# Fitting a nanobody to an XRE family regulator

The surface this nanobody covers is a patch of helices and connecting loops, where exposed hydrophobic side chains lie among polar and charged ones. It belongs to the target, an XRE family transcriptional regulator from Lachnospiraceae.

Target sequence: MAMPSHLWVNGLWERINDEIWKQNKTKAGIAERCGFERKLLNGDCNISLTNLAKLCKELNVSADYLLFGK

Starting nanobody: QVKLEESGGGLVQAGGSLRLSCAASGSTSRIYEMGWFRQAPGKEREFVADINLNEGNTYYADSVKGRFTIYRDNYKNTVYLQMNSLKPEDTAVYYCNANLRFSAKDYWGQGTQVTVSS

Predicted structure:
């Protein structure tokens, strides 16, 4: 049985983690500045719209990029 | 595959110091961040410190700031946690964690026990 791919945003966490690397940040620092728990950045589920918006602002990237790689 | 091996734990009196080491092996070139977490019995695992391996930026939990220092060796395969002015509240199993570029997956070590007696 194939895993339903529509339940995941393909590449989301890979793009988030690459931006953290490029910007010389850490997951704990990002969580503190965004006001959410660090465990939300574990990459084991999709994130809420509110937390996505906080990440876009913190990392200075668009939602189109994080969601779709544009 | 990345494997993480912690060392340096032990028993120490309050006010003392310990240095933890975490050696990464395997496919380590993509590791972008390493860090330390700790878990006391009956409590949730909590963040202690991490370091970005690109330029060495660090972040510390408030409870350890000024007492603990995370740093890396020249090859970025080993990180250390220097723990000074230890308190009984620092007693926990300390776990090393590593995060990789272009991956959602992270890696954890087996943990090393730190016990601070009063």

All structures and outcomes here are computed, and none comes from an assay. Numbering runs sequentially along each chain, without an antibody scheme, and residues are the binder's unless marked as the target's. Each mutant is made from and compared with the reference, the best design so far.

## 1. Glu55Tyr

Problem: Glu55 in CDR2 touches and hydrogen-bonds to target Asn24. Before Glu55Tyr goes on the order sheet, is it predicted to hurt binding?

Solution: No, it is essentially neutral, and the reference stays. Tyrosine still meets target Asn24, which gains bonds to the CDR2 backbone while losing Asn54. These changes may cancel out.

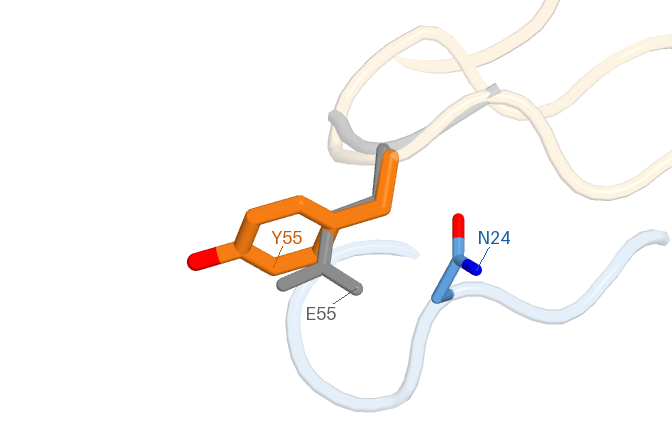
Glu55Tyr beside target Asn24, with the old side chain gray, the new one orange and target residues blue. Throughout, dashed lines are the polar contacts of just the one model drawn; only those that persist from model to model count as bonds in the text.

## 2. Leu53Phe + Tyr59His

Problem: In CDR2, Leu53 has no steady contact, while Tyr59 lies against target Ala28, Gly29 and Glu32. How do these swaps affect the computed favourability of binding?

Solution: It is about the same, so neither is kept. Phe53 grazes target Trp21, and His59 covers target Ala28 and Gly29 while hydrogen-bonding to target Glu32. One polar ring seems able to replace another.

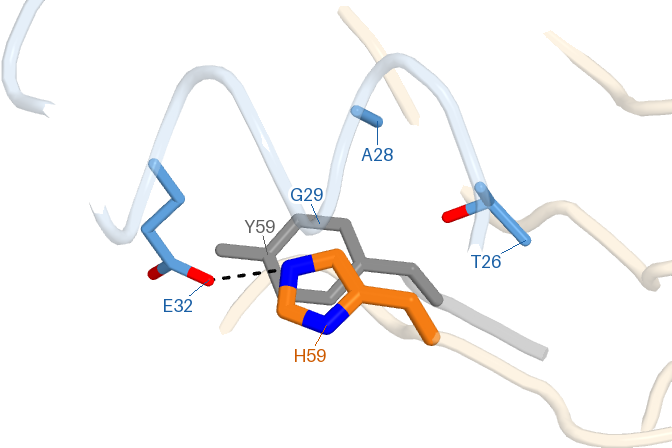
Tyr59His with target Thr26, Ala28, Gly29 and Glu32.

## 3. Tyr32Phe + Asn54Gly

Problem: Tyr32 in CDR1 rests on target Asn17, Ile20 and Trp21, hydrogen-bonding to the first. Asn54 in CDR2 bonds to target Asn24 and the backbone of target Trp21. After both swaps, how well is the nanobody expected to bind?

Solution: Probably better than before, and this mutant becomes the reference. Phe32 holds the same patch without the hydrogen bond, Gly54 only brushes target Asn24, and Arg101 loses its salt bridge to target Asp18. The removed polar groups may not have repaid the cost of shedding water, but neither swap can be credited alone.

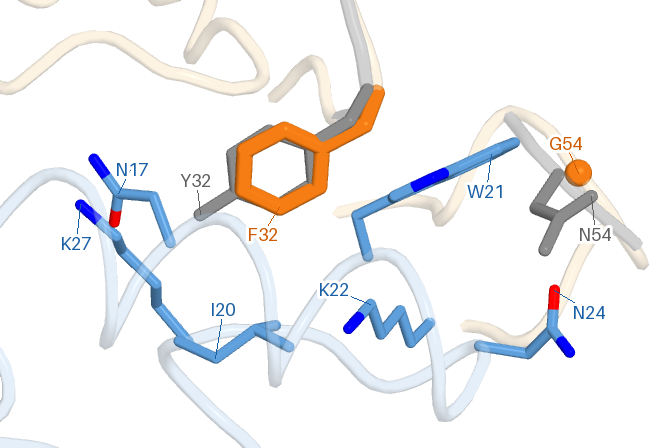
Tyr32Phe + Asn54Gly with target Asn17, Ile20, Trp21 and Asn24.

## 4. Ser103Leu

Problem: Ser103 in CDR3 hydrogen-bonds through its backbone to target Asn17. Would ordering Ser103Leu cost any predicted binding?

Solution: No, it makes little difference, and serine stays. The bond survives, as one made by the backbone can. Arg101 regains its bridge to target Asp18 and Phe47 reaches target Arg38, without evident benefit.

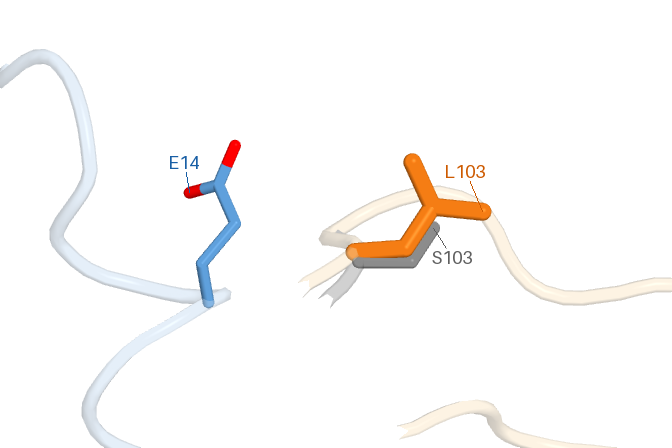
Ser103Leu near target Glu14.

## 5. Tyr59Lys

Problem: Tyr59 covers target Ala28, Gly29 and Glu32, and now also hydrogen-bonds to that glutamate. What does Tyr59Lys do to the modelled favourability of binding?

Solution: It goes down, so tyrosine stays. Lysine reaches the same residues and forms a salt bridge with target Glu32. A flat ring probably covers the small alanine and glycine better than a flexible chain does, and an exposed ion pair may not compensate.

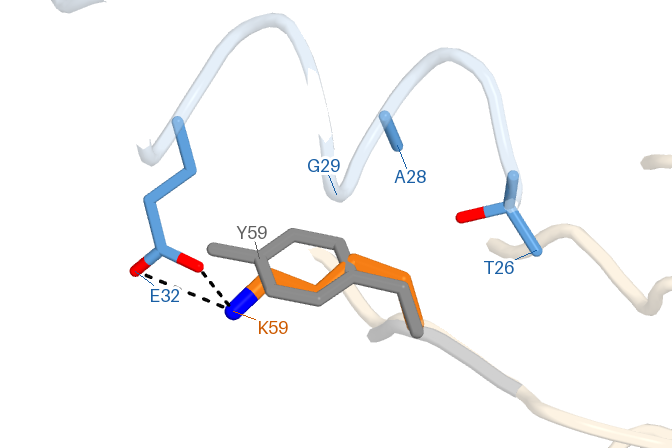
Tyr59Lys with target Thr26, Ala28, Gly29 and Glu32.

## 6. Arg101Pro

Problem: Arg101 in CDR3 leans on target Trp21. After Arg101Pro, how well is the nanobody predicted to bind?

Solution: Probably less well, and the swap is dropped. Proline still touches target Trp21, but Phe32, Asp50 and Asn52 lose interactions with target Asn17, Thr26 and Asn24, respectively. Despite new contacts at target Arg38 and Glu14, proline's rigid backbone may shift the fit unfavourably.

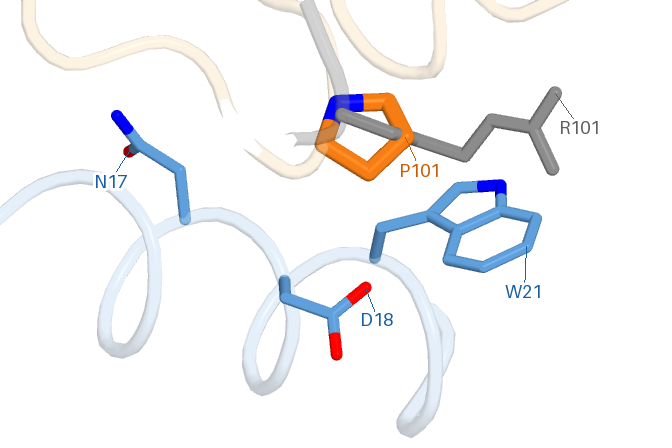
Arg101Pro with target Asn17, Asp18 and Trp21.

## 7. Asp106Glu

Problem: Asp106 in CDR3 scarcely reaches target Asn42. Before Asp106Glu is ordered, should we expect it to hurt binding?

Solution: No, it is predicted to help, and the mutant becomes the reference. Glu106 forms salt bridges with target Lys27 and Arg38 and rests against target Asn42, while Glu33 loses its bridge to that arginine. The extra methylene apparently brings the same charge within reach of both basic side chains.

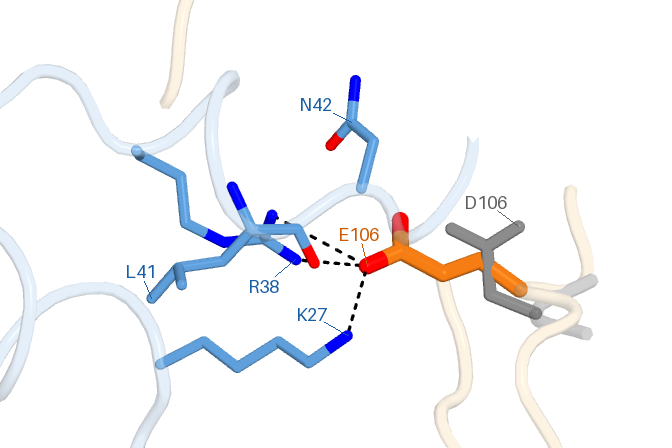
Asp106Glu with target Lys27, Arg38, Leu41 and Asn42.

## 8. Arg101Ile

Problem: In this reference, Arg101 touches target Trp21 and again pairs with target Asp18. How does Arg101Ile affect the computed favourability of binding?

Solution: It is essentially unaffected, and arginine stays. Isoleucine gives up the salt bridge but keeps the tryptophan contact. The charge looks dispensable, which suggests that proline's trouble was its backbone.

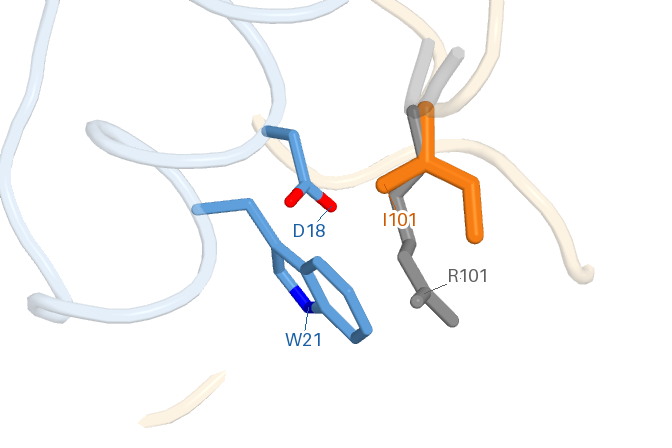
Arg101Ile with target Asp18 and Trp21.

## 9. Tyr59Gly + Glu106Gln

Problem: Tyr59 covers target Ala28, Gly29 and Glu32, while Glu106 bridges target Lys27 and Arg38. After both swaps, how well is the nanobody expected to bind?

Solution: Probably far less well, so the reference holds. Gly59 only skims target Thr26 and Ala28. Gln106 bonds to the backbone of target Asn42 but loses the salt bridges, although Glu33 recovers target Arg38. Losing the ring and losing the charge could each contribute.

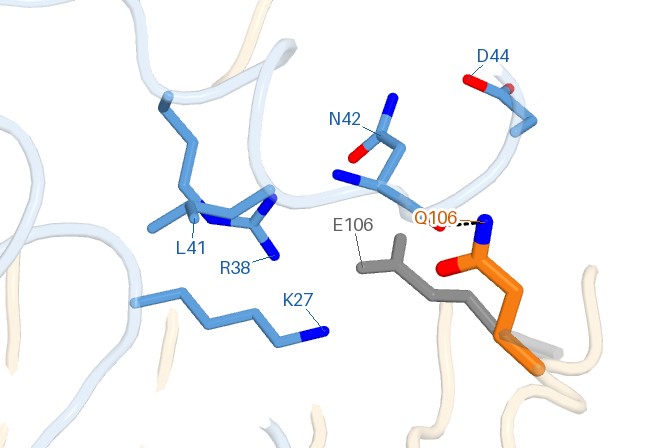
Glu106Gln with target Lys27, Arg38 and Asn42.

## 10. Phe32Trp + Asn52Tyr

Problem: Phe32 sits on target Asn17, Ile20 and Trp21. Asn52 in CDR2 touches target Asn24 and bonds to the backbone of target Lys25. Is this pair of swaps predicted to hurt binding?

Solution: Yes, severely, and both are dropped. The mutant cannot be placed reliably on the target, so its contacts are unknown. Either larger ring might crowd a close-fitting site.

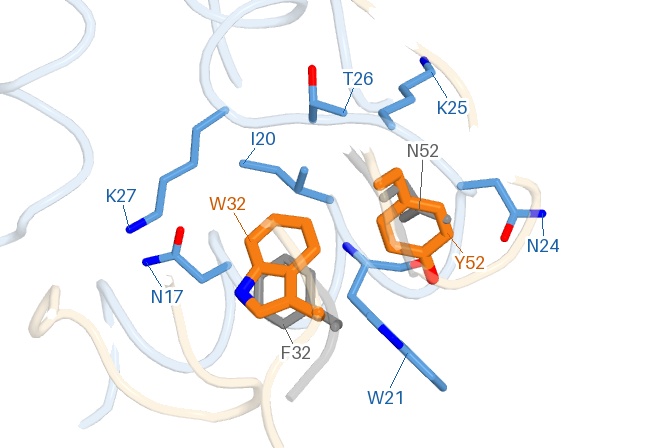
Phe32Trp + Asn52Tyr with target Asn17, Ile20, Trp21, Asn24 and Lys25.

## 11. Asp50Ser + Gly54Arg

Problem: Asp50 in CDR2 hydrogen-bonds to target Thr26 and the backbone of target Ala28, while Gly54 brushes target Asn24. How do these swaps change the modelled favourability of binding?

Solution: It falls sharply, and the reference stands. No dependable binding arrangement emerges. Serine may be too short to replace aspartate's bonds, or arginine may not fit the loop.

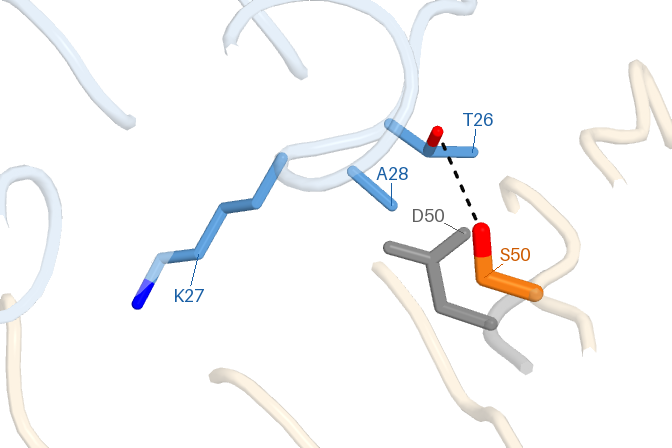
Asp50Ser with target Thr26, Lys27 and Ala28.

## 12. Ala104Thr

Problem: Ala104 in CDR3 nestles against target Trp13. After Ala104Thr, how well is the nanobody predicted to bind?

Solution: Probably much less well, so alanine stays. Threonine touches target Trp13 and Asn42, while Glu106 loses that asparagine and framework Glu44 loses a salt bridge to target Lys39. Other contacts form at target Arg38 and Asn24, so the contacts do not readily explain so large a drop. The branched side chain may strain the loop.

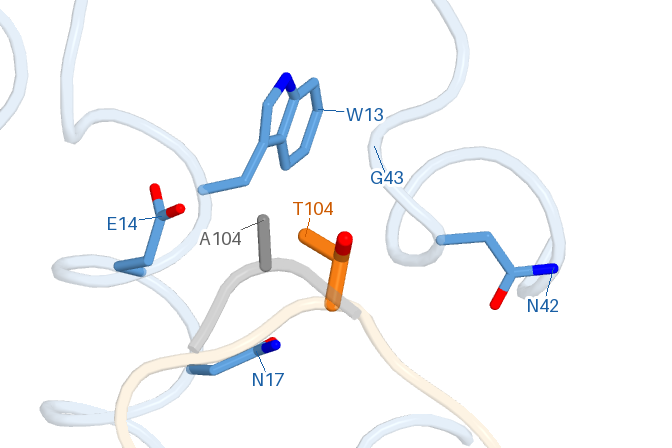
Ala104Thr with target Trp13, Glu14, Asn17 and Asn42.

## 13. Phe102Gly + Ser103Arg

Problem: In CDR3, Phe102 lies against target Asp18, and the Ser103 backbone bonds to target Asn17. Before this pair goes on the order sheet, is it expected to hurt binding?

Solution: No, predicted binding improves, and this mutant becomes the reference. Gly102 lightly touches target Glu14 and Asp18, and Arg103 keeps the backbone bond. No new salt bridge explains the gain. Less hydrophobic bulk or more positive charge may suit this acidic patch, but the two swaps are not separated.

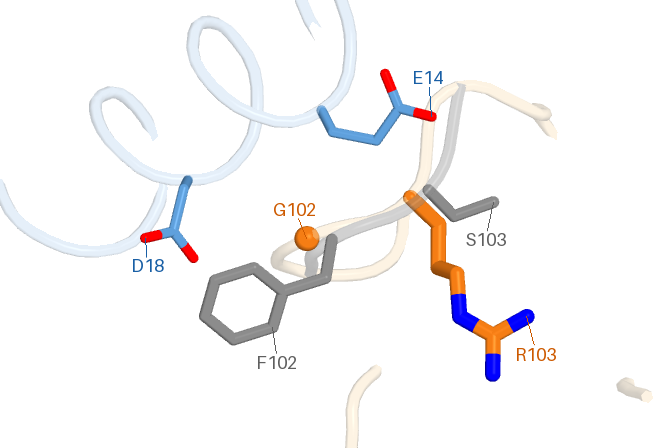
Phe102Gly + Ser103Arg with target Glu14 and Asp18.

## 14. Glu33Gln + Glu55Gly

Problem: Glu33 in CDR1 touches target Thr26 and Lys27, bonds to the latter's backbone and again bridges target Arg38. Glu55 bonds to target Asn24. How is the computed favourability of binding affected by these swaps?

Solution: It hardly moves, and neither is kept. Gln33 retains everything but the salt bridge, and Glu44 parts from target Lys39. Gly55 makes little contact, but new backbone bonds from Gly56 and Asn57 to target Asn24 may compensate.

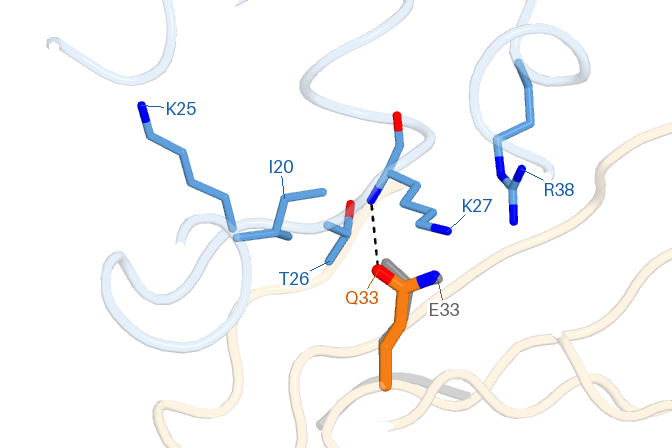
Glu33Gln with target Thr26, Lys27 and Arg38.

## 15. Asp50Tyr + Asn52Tyr

Problem: Asp50 and Asn52 together hydrogen-bond to target Thr26 and the backbone of target Lys25 and Ala28. After both become tyrosine, how well is the nanobody expected to bind?

Solution: Probably far less well, and the reference is unchanged. The modelled complex is too uncertain to show contacts. Bulky rings probably cannot reproduce short polar links so near the target's backbone.

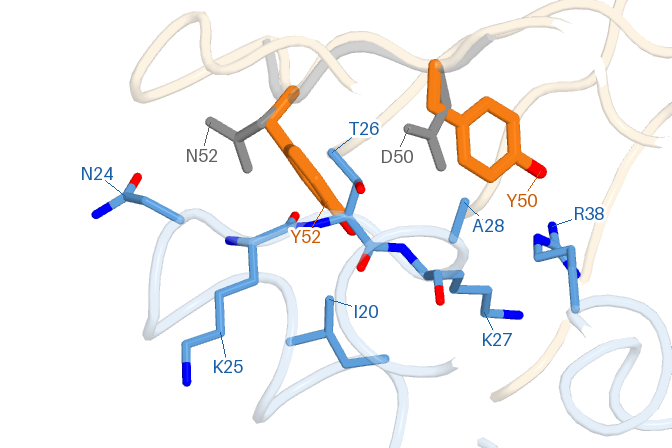
Asp50Tyr + Asn52Tyr laid onto the reference's pose, with target Asn24, Lys25, Thr26 and Ala28.

## 16. Glu33Gln

Problem: Glu33 still lies along target Thr26 and Lys27 and pairs with target Arg38. Would ordering Glu33Gln alone cost any predicted binding?

Solution: No, it is essentially neutral, and glutamate stays. Glutamine keeps the packing and the bond to the backbone of target Lys27, losing only the salt bridge. Shape seems to matter more than charge here, perhaps because Glu106 already pairs with target Arg38.

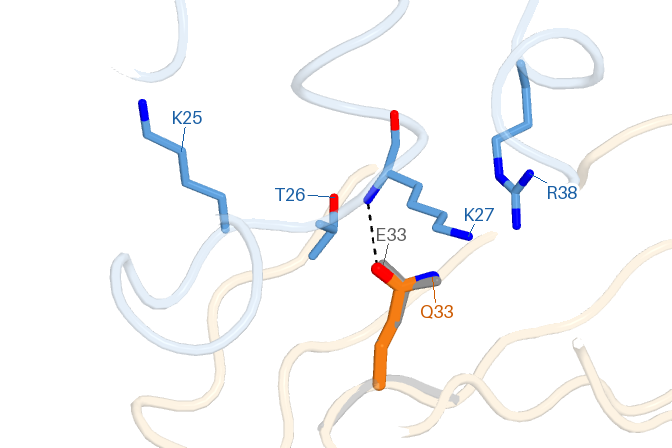
Glu33Gln with target Lys25, Thr26, Lys27 and Arg38.

## 17. Asn99Lys + Arg103Lys

Problem: In CDR3, Asn99 touches and hydrogen-bonds to target Lys27, and the Arg103 backbone bonds to target Asn17. What do these swaps do to the modelled favourability of binding?

Solution: It drops steeply, and both are discarded. No trustworthy placement is found. Lys99 is the likelier cause, since it would put a positive charge beside target Lys27 and position 103 accepts varied side chains, but it is not tested alone.

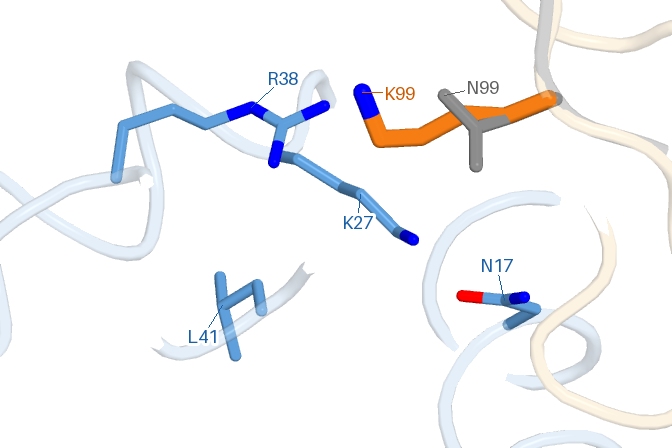
Asn99Lys laid onto the reference's pose, with target Asn17, Lys27, Arg38 and Leu41.

## What this target wants

The best design is mutant 13, which carries Tyr32Phe + Asn54Gly + Phe102Gly + Ser103Arg + Asp106Glu. It is predicted to bind far better than the starting nanobody, with a confidently modelled interface.

Final nanobody: QVKLEESGGGLVQAGGSLRLSCAASGSTSRIFEMGWFRQAPGKEREFVADINLGEGNTYYADSVKGRFTIYRDNYKNTVYLQMNSLKPEDTAVYYCNANLRGRAKEYWGQGTQVTVSS

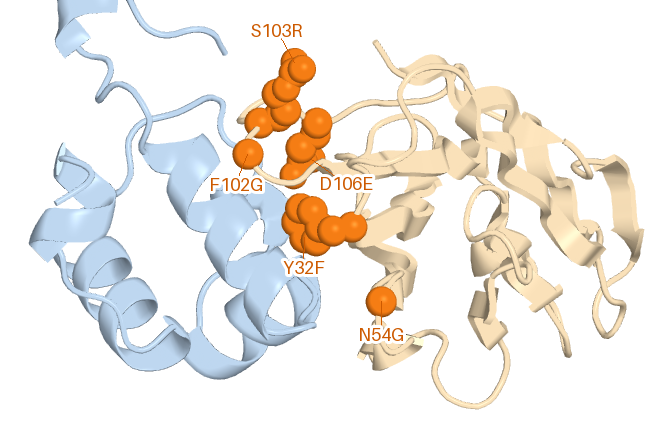
The final complex, with the target pale blue, the binder pale orange and side chains that differ from the start as orange spheres.

The predictions favour glutamate at binder position 106, an acid long enough to reach target Lys27 and Arg38. They favour a ring at 59 over target Ala28 and Gly29, and phenylalanine at 32 against target Ile20 and Trp21, tested together with glycine at 54. Compact polar side chains at 50, 52 and 99 appear to anchor the target's stretch from Lys25 to Ala28. Alanine suits 104, and the pair Gly102 and Arg103 suits the region near target Glu14 and Asp18.

There is more latitude at 55, and charge appears optional at 33 and 101 as long as the packing remains.

The predictions argue against proline at 101, threonine at 104 and lysine at 59. Paired swaps also warn, less specifically, against enlarging 32, 50 or 52, trimming 50 or 59, neutralising 106, and placing a long basic side chain at 54 or 99.